Interviewer: What is the target, and where does the binder sit?

Designer: It is the addiction module toxin RelE from Bacteroidota, or possibly one domain of it. A nanobody is modelled against a largely helical patch that mixes acidic and hydrophobic side chains. All structures and binding outcomes here are computer predictions, not measurements.

Interviewer: The target sequence is: MSYKIETIPVFDKQVKKLSKKHTSFKDDLTELALSLNEVPTQGIPLGNDCYKIRMAITSKGKGKSKGARLITHIYFSGEIIYMLYVFDKSEIENISPKKIKELLSYISR

The starting nanobody, with each chain numbered sequentially, is: QVQLQESGGGLVQAGGSLRLSCAASGSTFPIHLMGWYRQAPGKQRELVAHSNRRRSPYYADSVKGRFTISRDNAKNTVYLQMNSLKPEDTAVYYCNAKEAKSWQSFTTYWGQGTQVTVSS

This is the structural model for those sequences.
């Protein structure tokens, strides 16, 4: 069964920013998104059916980068994965529960 | 149009091994994801394993530790090494591939399937 992938405006802004900064970013995101389409539940659970998934930023090179983190929310009964947020781990150490709650408020269902 | 050519299926005794191959040709955009599904008679098709170009592979719990997926990106070819085979692994194995322009614009292609039969 394949889950549909949806985004929110905050996520789209982050993709635009990170893509300008890192030449590989859109390709790296594509690889993860296609995997999620087949296996929606990946990464560390954060509560509220949200997950934090590690993603490489390939253009930053090996060994010196912690890469990016993708925050997802899975709507199981609708078979939708919402991509809520993506951030460079070197710029943001983690994402707060308050921020996650804010991101979830963008989902209209 | 992407075409997938599978090989390596057959009949094997329980505890044996087989190696499946699947080569993709005719792609216009990068093939980001390649993998294997299987379908036994009367059952739903299930994901066995998949491999991205750069991410760690995924394995279904039922095959972890016994099956290994690998990929030759230069040849757009994926392999499935199947060790310690059990009768429950008997199925038609289908290669699949996702050719993507972007994560929002991709096409999934399927191979014709190759029969794997594990006798007890």
């Amino acid at each position: 069964m394949s889950y549909k992938i949806e985004t929110i405006p905050v996520f789209d802004k982050q993709v635009k920013k990170l893509s300008k900064k890192h030449t590989s970013f859109k390709d790296d995101l594509t690889e993860l998104a296609l995997s999620l389409n087949e296996v929606p539940t990946q990464g560390i659970p954060l509560g509220n059916d949200c997950y934090k998934i590690r993603m490489a930023i390939t253009s930053k090179g090996k060994g010196k980068s912690k890469g990016a983190r993708l925050i997802t929310h899975i709507y199981f009964s609708g078979e939708i994965i919402y991509m809520l947020y993506v951030f460079d781990k070197s710029e943001i150490e983690n994402i707060s529960p308050k921020k996650i709650k804010e991101l979830l408020s963008y989902i209209s269902r | 149009q992407v075409q997938l050519q599978e090989s390596g299926g057959g009949l094997v005794q329980a505890g044996g091994s087989l190696r499946l191959s699947c080569a993709a040709s005719g792609s216009t955009f990068p093939i980001h994801l390649m993998g294997w599904y299987r379908q036994a008679p009367g059952k739903q098709r299930e994901l066995v394993a998949h491999s991205n170009r750069r991410r760690s592979p995924y394995y279904a719990d039922s095959v972890k530790g016994r099956f290994t997926i690998s990929r030759d990106n230069a040849k757009n070819t994926v392999y499935l090494q199947m060790n310690s085979l059990k009768p429950e692994d008997t199925a038609v194995y289908y290669c699949n591939a996702k050719e993507a322009k972007s994560w929002q614009s991709f096409t999934t292609y399927w191979g014709q399937g190759t029969q794997v039969t594990v006798s007890s």

How do they meet?

Designer: The binder's CDR2 faces target D27, D28 and E31, while CDR1 and CDR3 cover target T30 and L34. Several binder side chains surround target E38. Each mutant is built on the running best, initially this design.

Interviewer: Evaluate F106L: better binder, worse binder, or equivalent?

Designer: A far worse binder, by prediction. In CDR3, leucine touches target L34 and N37 as phenylalanine does, but binder H50 loses its hydrogen bonds to target S35 and E38. A broad, flat ring may seat the binder better than a smaller, branched chain.

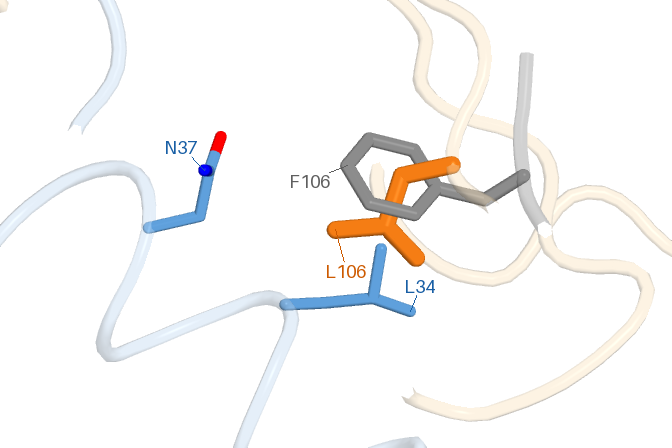
F106L beside target L34 and N37, with the old side chain gray, the new one orange and target residues blue. The close-ups each come from a single predicted structure, whose polar contacts are dashed; the text counts only contacts that most of the models share.

Interviewer: Would R53L+F106Y bind better or worse than the running best?

Designer: Neither; predicted binding is about the same, so the starting design stays. In CDR2, leucine keeps the backbone hydrogen bond to target E31 and also rests against it. Tyrosine stays on target L34 and trades packing against N37 for a hydrogen bond. The mutations could each be neutral or could cancel out.

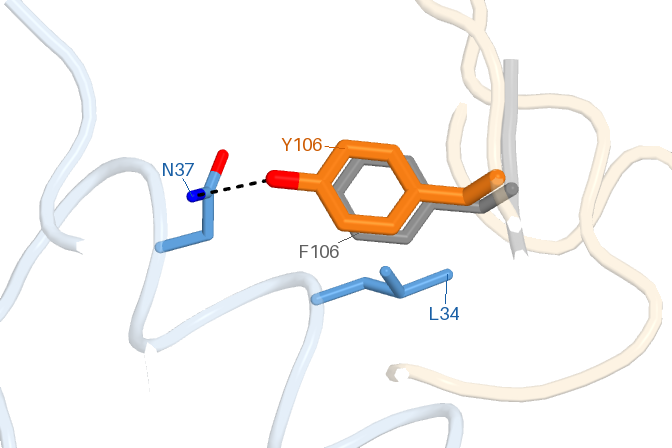
F106Y with target L34 and N37.

Interviewer: Categorise S102V: affinity-enhancing, affinity-reducing, or affinity-neutral.

Designer: Strongly affinity-reducing in the prediction. This CDR3 serine only grazes target T30, and valine makes no lasting contact. Binder W103 loses its backbone hydrogen bond to T30, and binder H50 and N96 lose theirs to target E38. Perhaps a branched, nonpolar residue distorts the loop.

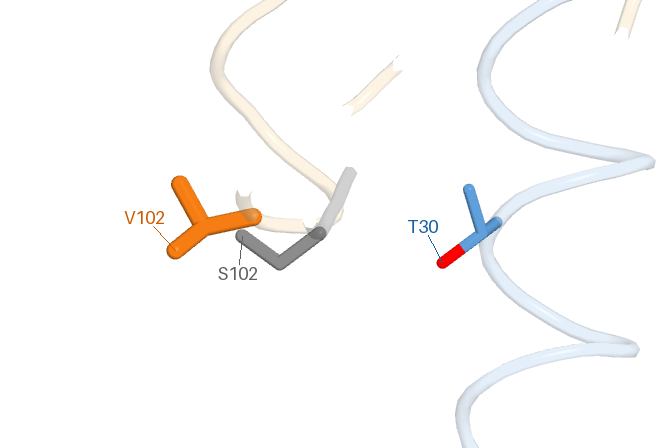
S102V with target T30.

Interviewer: A colleague asks whether R55F binds more poorly than the running best, or at least as well. Your opinion?

Designer: It is predicted to bind more poorly. The CDR2 arginine lies against target E31 and L32, whereas phenylalanine touches E31 and A56, and binder N52 loses its hydrogen bond to the E31 backbone. A flexible, positive side chain probably suits this acidic neighbourhood better.

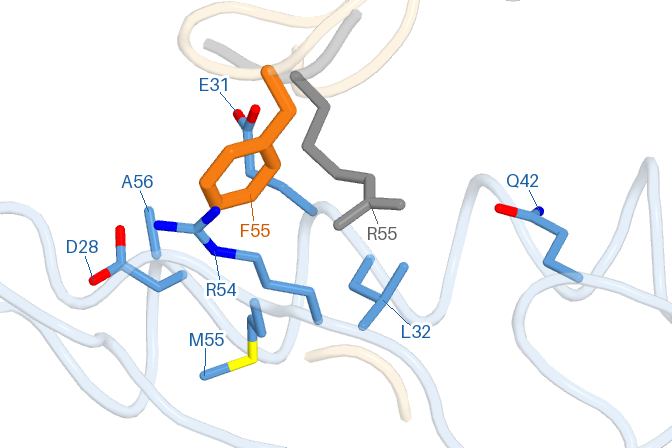
R55F with target residues including E31, L32 and A56.

Interviewer: Is H50R a better, worse or equivalent binder?

Designer: Far worse, as modelled. The CDR2 histidine fits against target S35 and E38 and hydrogen-bonds to both. With arginine, the binder cannot be placed reliably, so there are no new contacts to interpret. I infer that fit matters more here than positive charge.

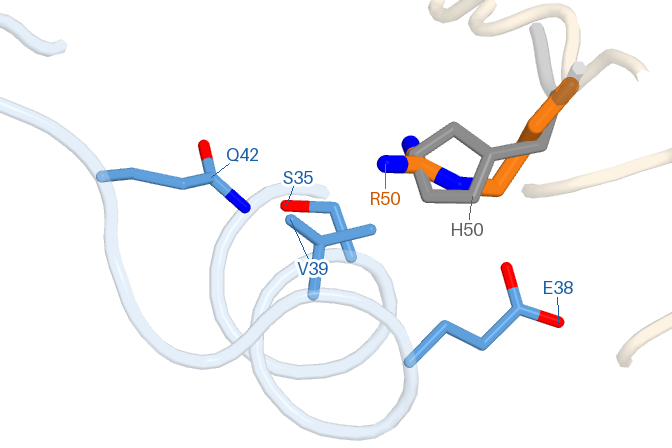
H50R with target S35, E38, V39 and Q42.

Interviewer: Would F106W bind better or worse than the running best?

Designer: Better, by prediction, and it becomes the running best. Tryptophan covers the same target residues as phenylalanine, L34 and N37. Given leucine's result, and tyrosine's in its double mutant, this spot seems to accept aromatics and reward a larger ring surface.

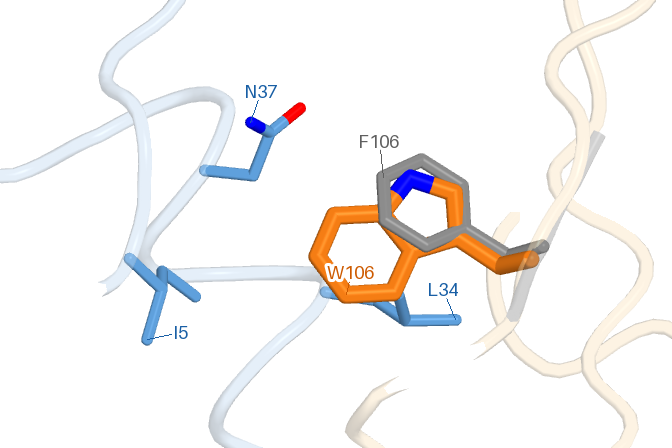
F106W with target I5, L34 and N37.

Interviewer: Does N96A+K98R enhance affinity, reduce it, or leave it unchanged?

Designer: It sharply reduces predicted affinity. In CDR3, alanine removes asparagine's hydrogen bond to target E38, while arginine retains lysine's contacts, including the E38 salt bridge. Binder L33, Y37 and H50 also lose interactions with E38, and new salt bridges from binder R53 to target D27 and E31 apparently cannot compensate. Neither mutation can be blamed alone.

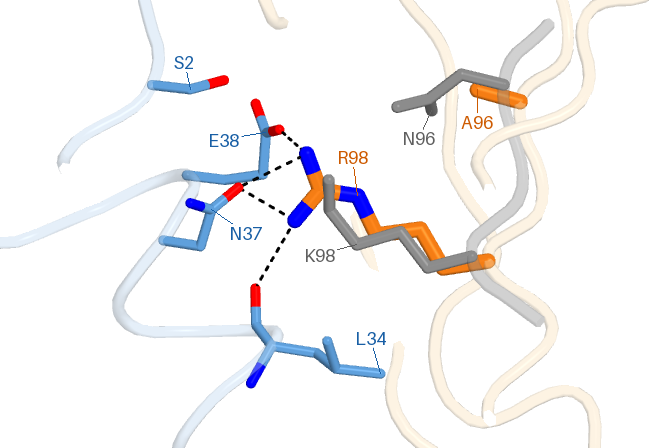
N96A+K98R with target L34, N37 and E38.

Interviewer: My colleague wonders whether N52K binds more poorly or more strongly than the running best. Which is it?

Designer: More poorly, the prediction says. The CDR2 asparagine hydrogen-bonds to the backbone of target E31. Lysine merely leans on E31 without forming a salt bridge, and binder N96 loses its bond to target E38. A short, well-placed polar group seems worth more than an opposite charge.

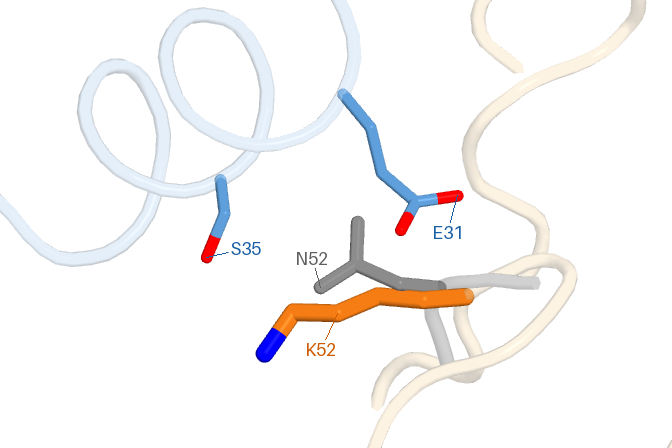
N52K with target E31 and S35.

Interviewer: Evaluate H50Q+R53D: better, worse, or equivalent?

Designer: Predicted binding is far worse. Glutamine keeps histidine's hydrogen bond to target S35 but not the one to E38. Aspartate preserves the backbone bond to target E31 while bringing like charges together, and binder N52 loses hold of E31. Either the missing bonds or the repulsion could be responsible.

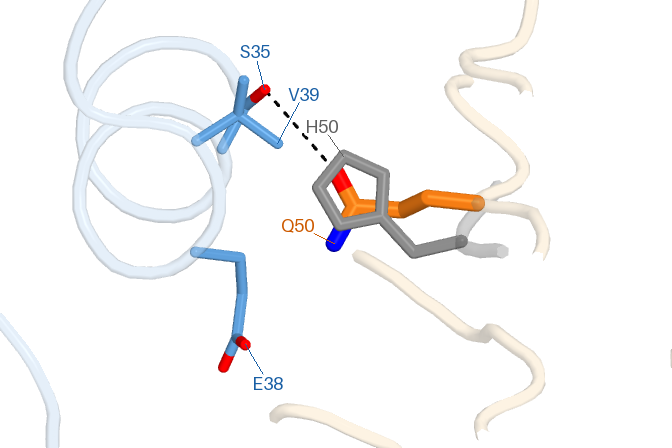
H50Q with target S35, E38 and V39.

Interviewer: Would K98W bind better or worse than the running best?

Designer: Much worse, as computed. Lysine lies along target L34, hydrogen-bonds to N37 and forms a salt bridge with E38. The tryptophan mutant has no dependable binding arrangement, plausibly because a bulky, neutral ring cannot replace a slender chain with a charged tip.

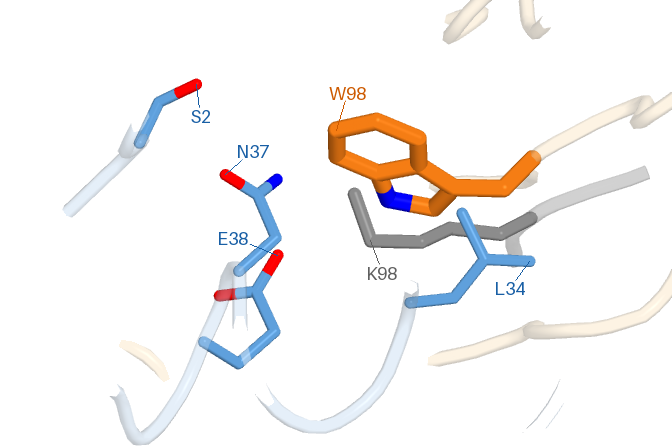
K98W with target L34, N37 and E38.

Interviewer: Categorise L33N+K98L: enhancing, reducing, or neutral for affinity.

Designer: Expected to be strongly affinity-reducing. Binder L33, in CDR1, and K98 both touch target L34 and E38 in the running best, but this mutant's placement is uncertain. It gives up a hydrophobic side chain at one position and a charge at the other, and their effects cannot be separated.

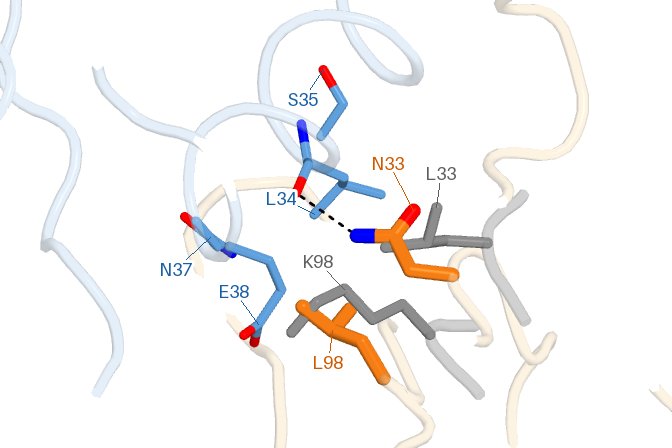
L33N+K98L with target L34, S35, N37 and E38.

Interviewer: What should I tell a colleague about R55G+Y58R: poorer binding, stronger, or comparable?

Designer: Far poorer, by prediction. These CDR2 positions lose their steady contacts, 55 with target E31 and L32, and 58 with target V39. Binder H50 also lets go of target S35. Glycine has no side chain to pack, and arginine may be a poor substitute for a ring against valine.

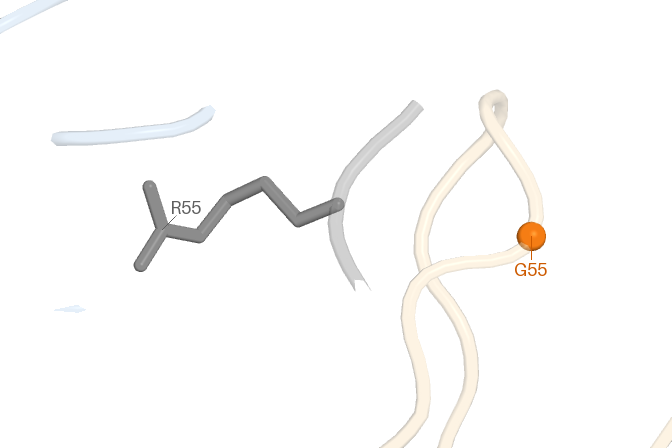
R55G, with the previous binder laid onto the new pose and no target residue near enough to draw.

Interviewer: Is R53I a better binder, a worse one, or equivalent?

Designer: A better binder in the model, so it joins F106W in the running best. The hydrogen bond to target E31 persists, since it uses the binder's backbone. Elsewhere, binder H32 leaves target T30, and binder N96 and K98 lose hydrogen bonds to target E38 and N37, respectively. The contacts do not explain the gain.

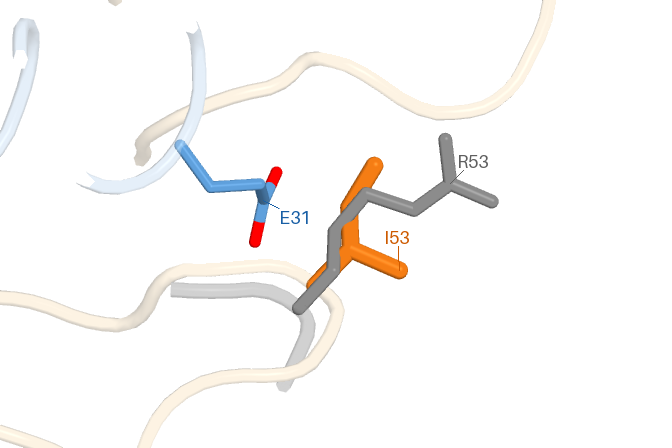
R53I with target E31.

Interviewer: Would H50W+S102D bind better or worse than that running best?

Designer: It is predicted to bind far worse. Tryptophan touches target E38 but makes neither of histidine's hydrogen bonds, and binder L33, Y37 and L47 all lose their packing against E38. Aspartate, like serine, only brushes target T30. Crowding at position 50 is plausible, although the added negative charge may contribute.

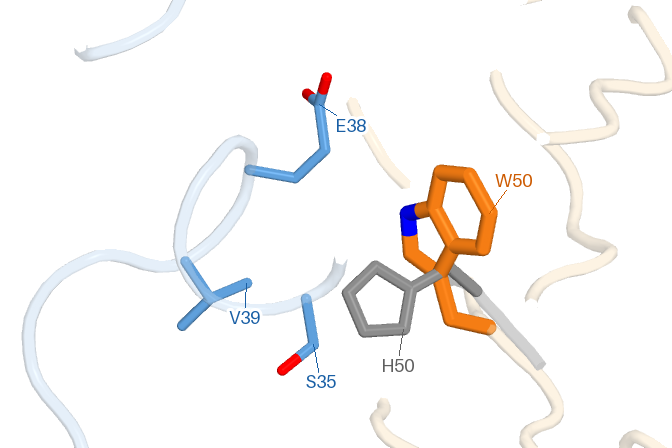
H50W with target S35, E38 and V39.

Interviewer: Is S102N+W103F affinity-enhancing, affinity-reducing, or affinity-neutral?

Designer: Affinity-enhancing, as computed, and both mutations carry forward. Asparagine still just skims target T30. Phenylalanine keeps tryptophan's backbone bond to T30 and its contacts with target T7, F11, L29, T30 and M83, and adds I5. Binder Q104 now touches I5 and hydrogen-bonds to its backbone, while binder A100 reaches target L34. CDR3 may settle more snugly, but the credit belongs to the pair.

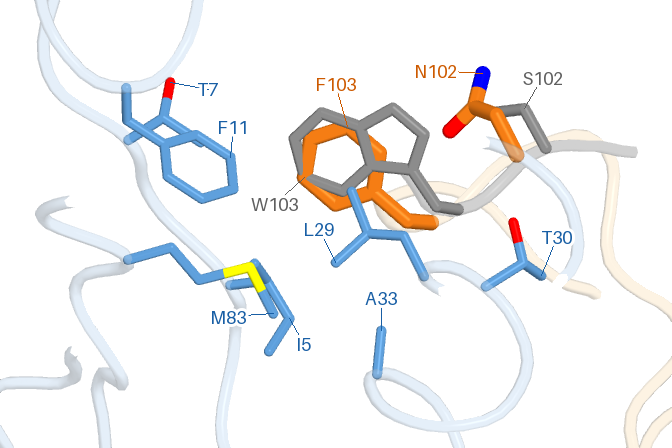
S102N+W103F with target I5, T7, F11, L29, T30 and M83.

Interviewer: My colleague asks whether L33H binds more poorly than the running best, or holds up. What is your view?

Designer: It is expected to bind much more poorly. Histidine keeps leucine's contacts with target L34 and E38 and even adds a hydrogen bond to E38, but binder N52 loses its bond to the backbone of target E31. The contacts hardly explain so large a drop; burying a more polar side chain may be costly.

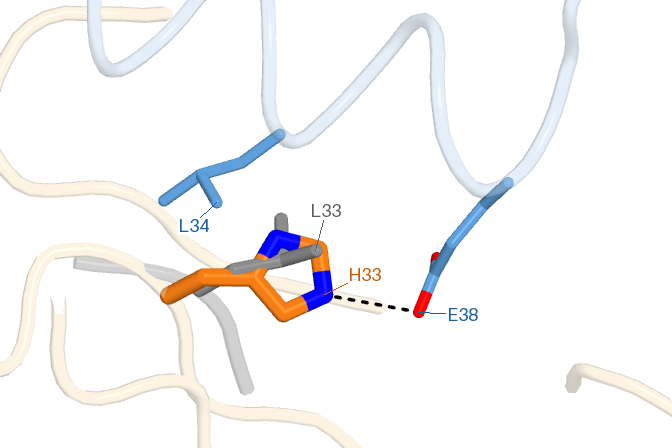
L33H with target L34 and E38.

Interviewer: Evaluate H32N+Q104Y: better binder, worse binder, or equivalent?

Designer: A worse binder, by prediction. In CDR1, asparagine touches target L34 as histidine does. Tyrosine stays against target I5 but lacks glutamine's hydrogen bond to its backbone. That loss may outweigh a new bond from binder R54 to the backbone of target D27, though neither mutation is tested alone.

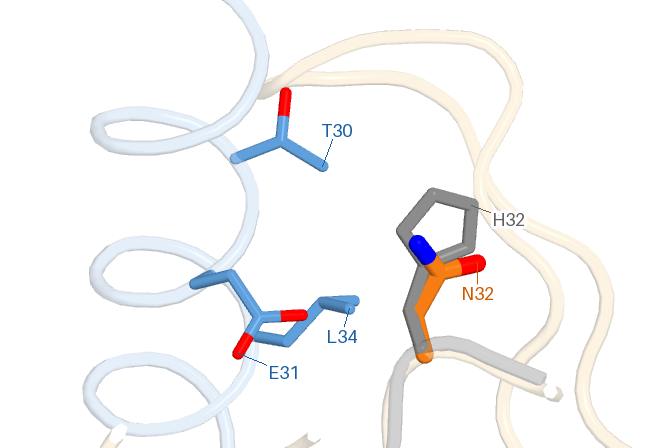
H32N with target T30, E31 and L34.

Interviewer: Which design is best overall?

Designer: The one carrying R53I+S102N+W103F+F106W, predicted to bind far better than the start, with a confidently modelled interface. Its sequence is: QVQLQESGGGLVQAGGSLRLSCAASGSTFPIHLMGWYRQAPGKQRELVAHSNIRRSPYYADSVKGRFTISRDNAKNTVYLQMNSLKPEDTAVYYCNAKEAKNFQSWTTYWGQGTQVTVSS

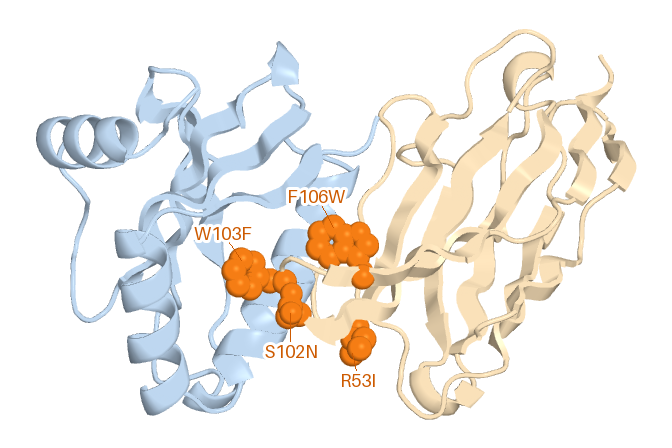
The final complex, with the target pale blue, the binder pale orange and side chains that differ from the start as orange spheres.

Interviewer: So what does this target want from a binder?

Designer: The predictions favor a close fit around target E38: hydrophobic L33, hydrogen-bonding H50 and positively charged K98 on the binder, supported by framework Y37 and L47.

In CDR2, they favor short, polar N52 and flexible R55 against target E31, with backbone bonds to it from positions 53 and 54. Isoleucine suits position 53, while binder R54 pairs with target D28 and binder Y58 covers target V39.

In CDR3, they favor F103, together with N102, at the hydrophobic patch around target F11, L29 and M83. Binder Q104 supplies an amide for the backbone of target I5, and W106 a large ring over target L34 and N37.

They argue against replacing binder H50 or K98, making position 33 polar, and placing valine at 102 or leucine at 106. Positive charge alone is no recipe for this acidic site when it costs a well-placed hydrogen bond.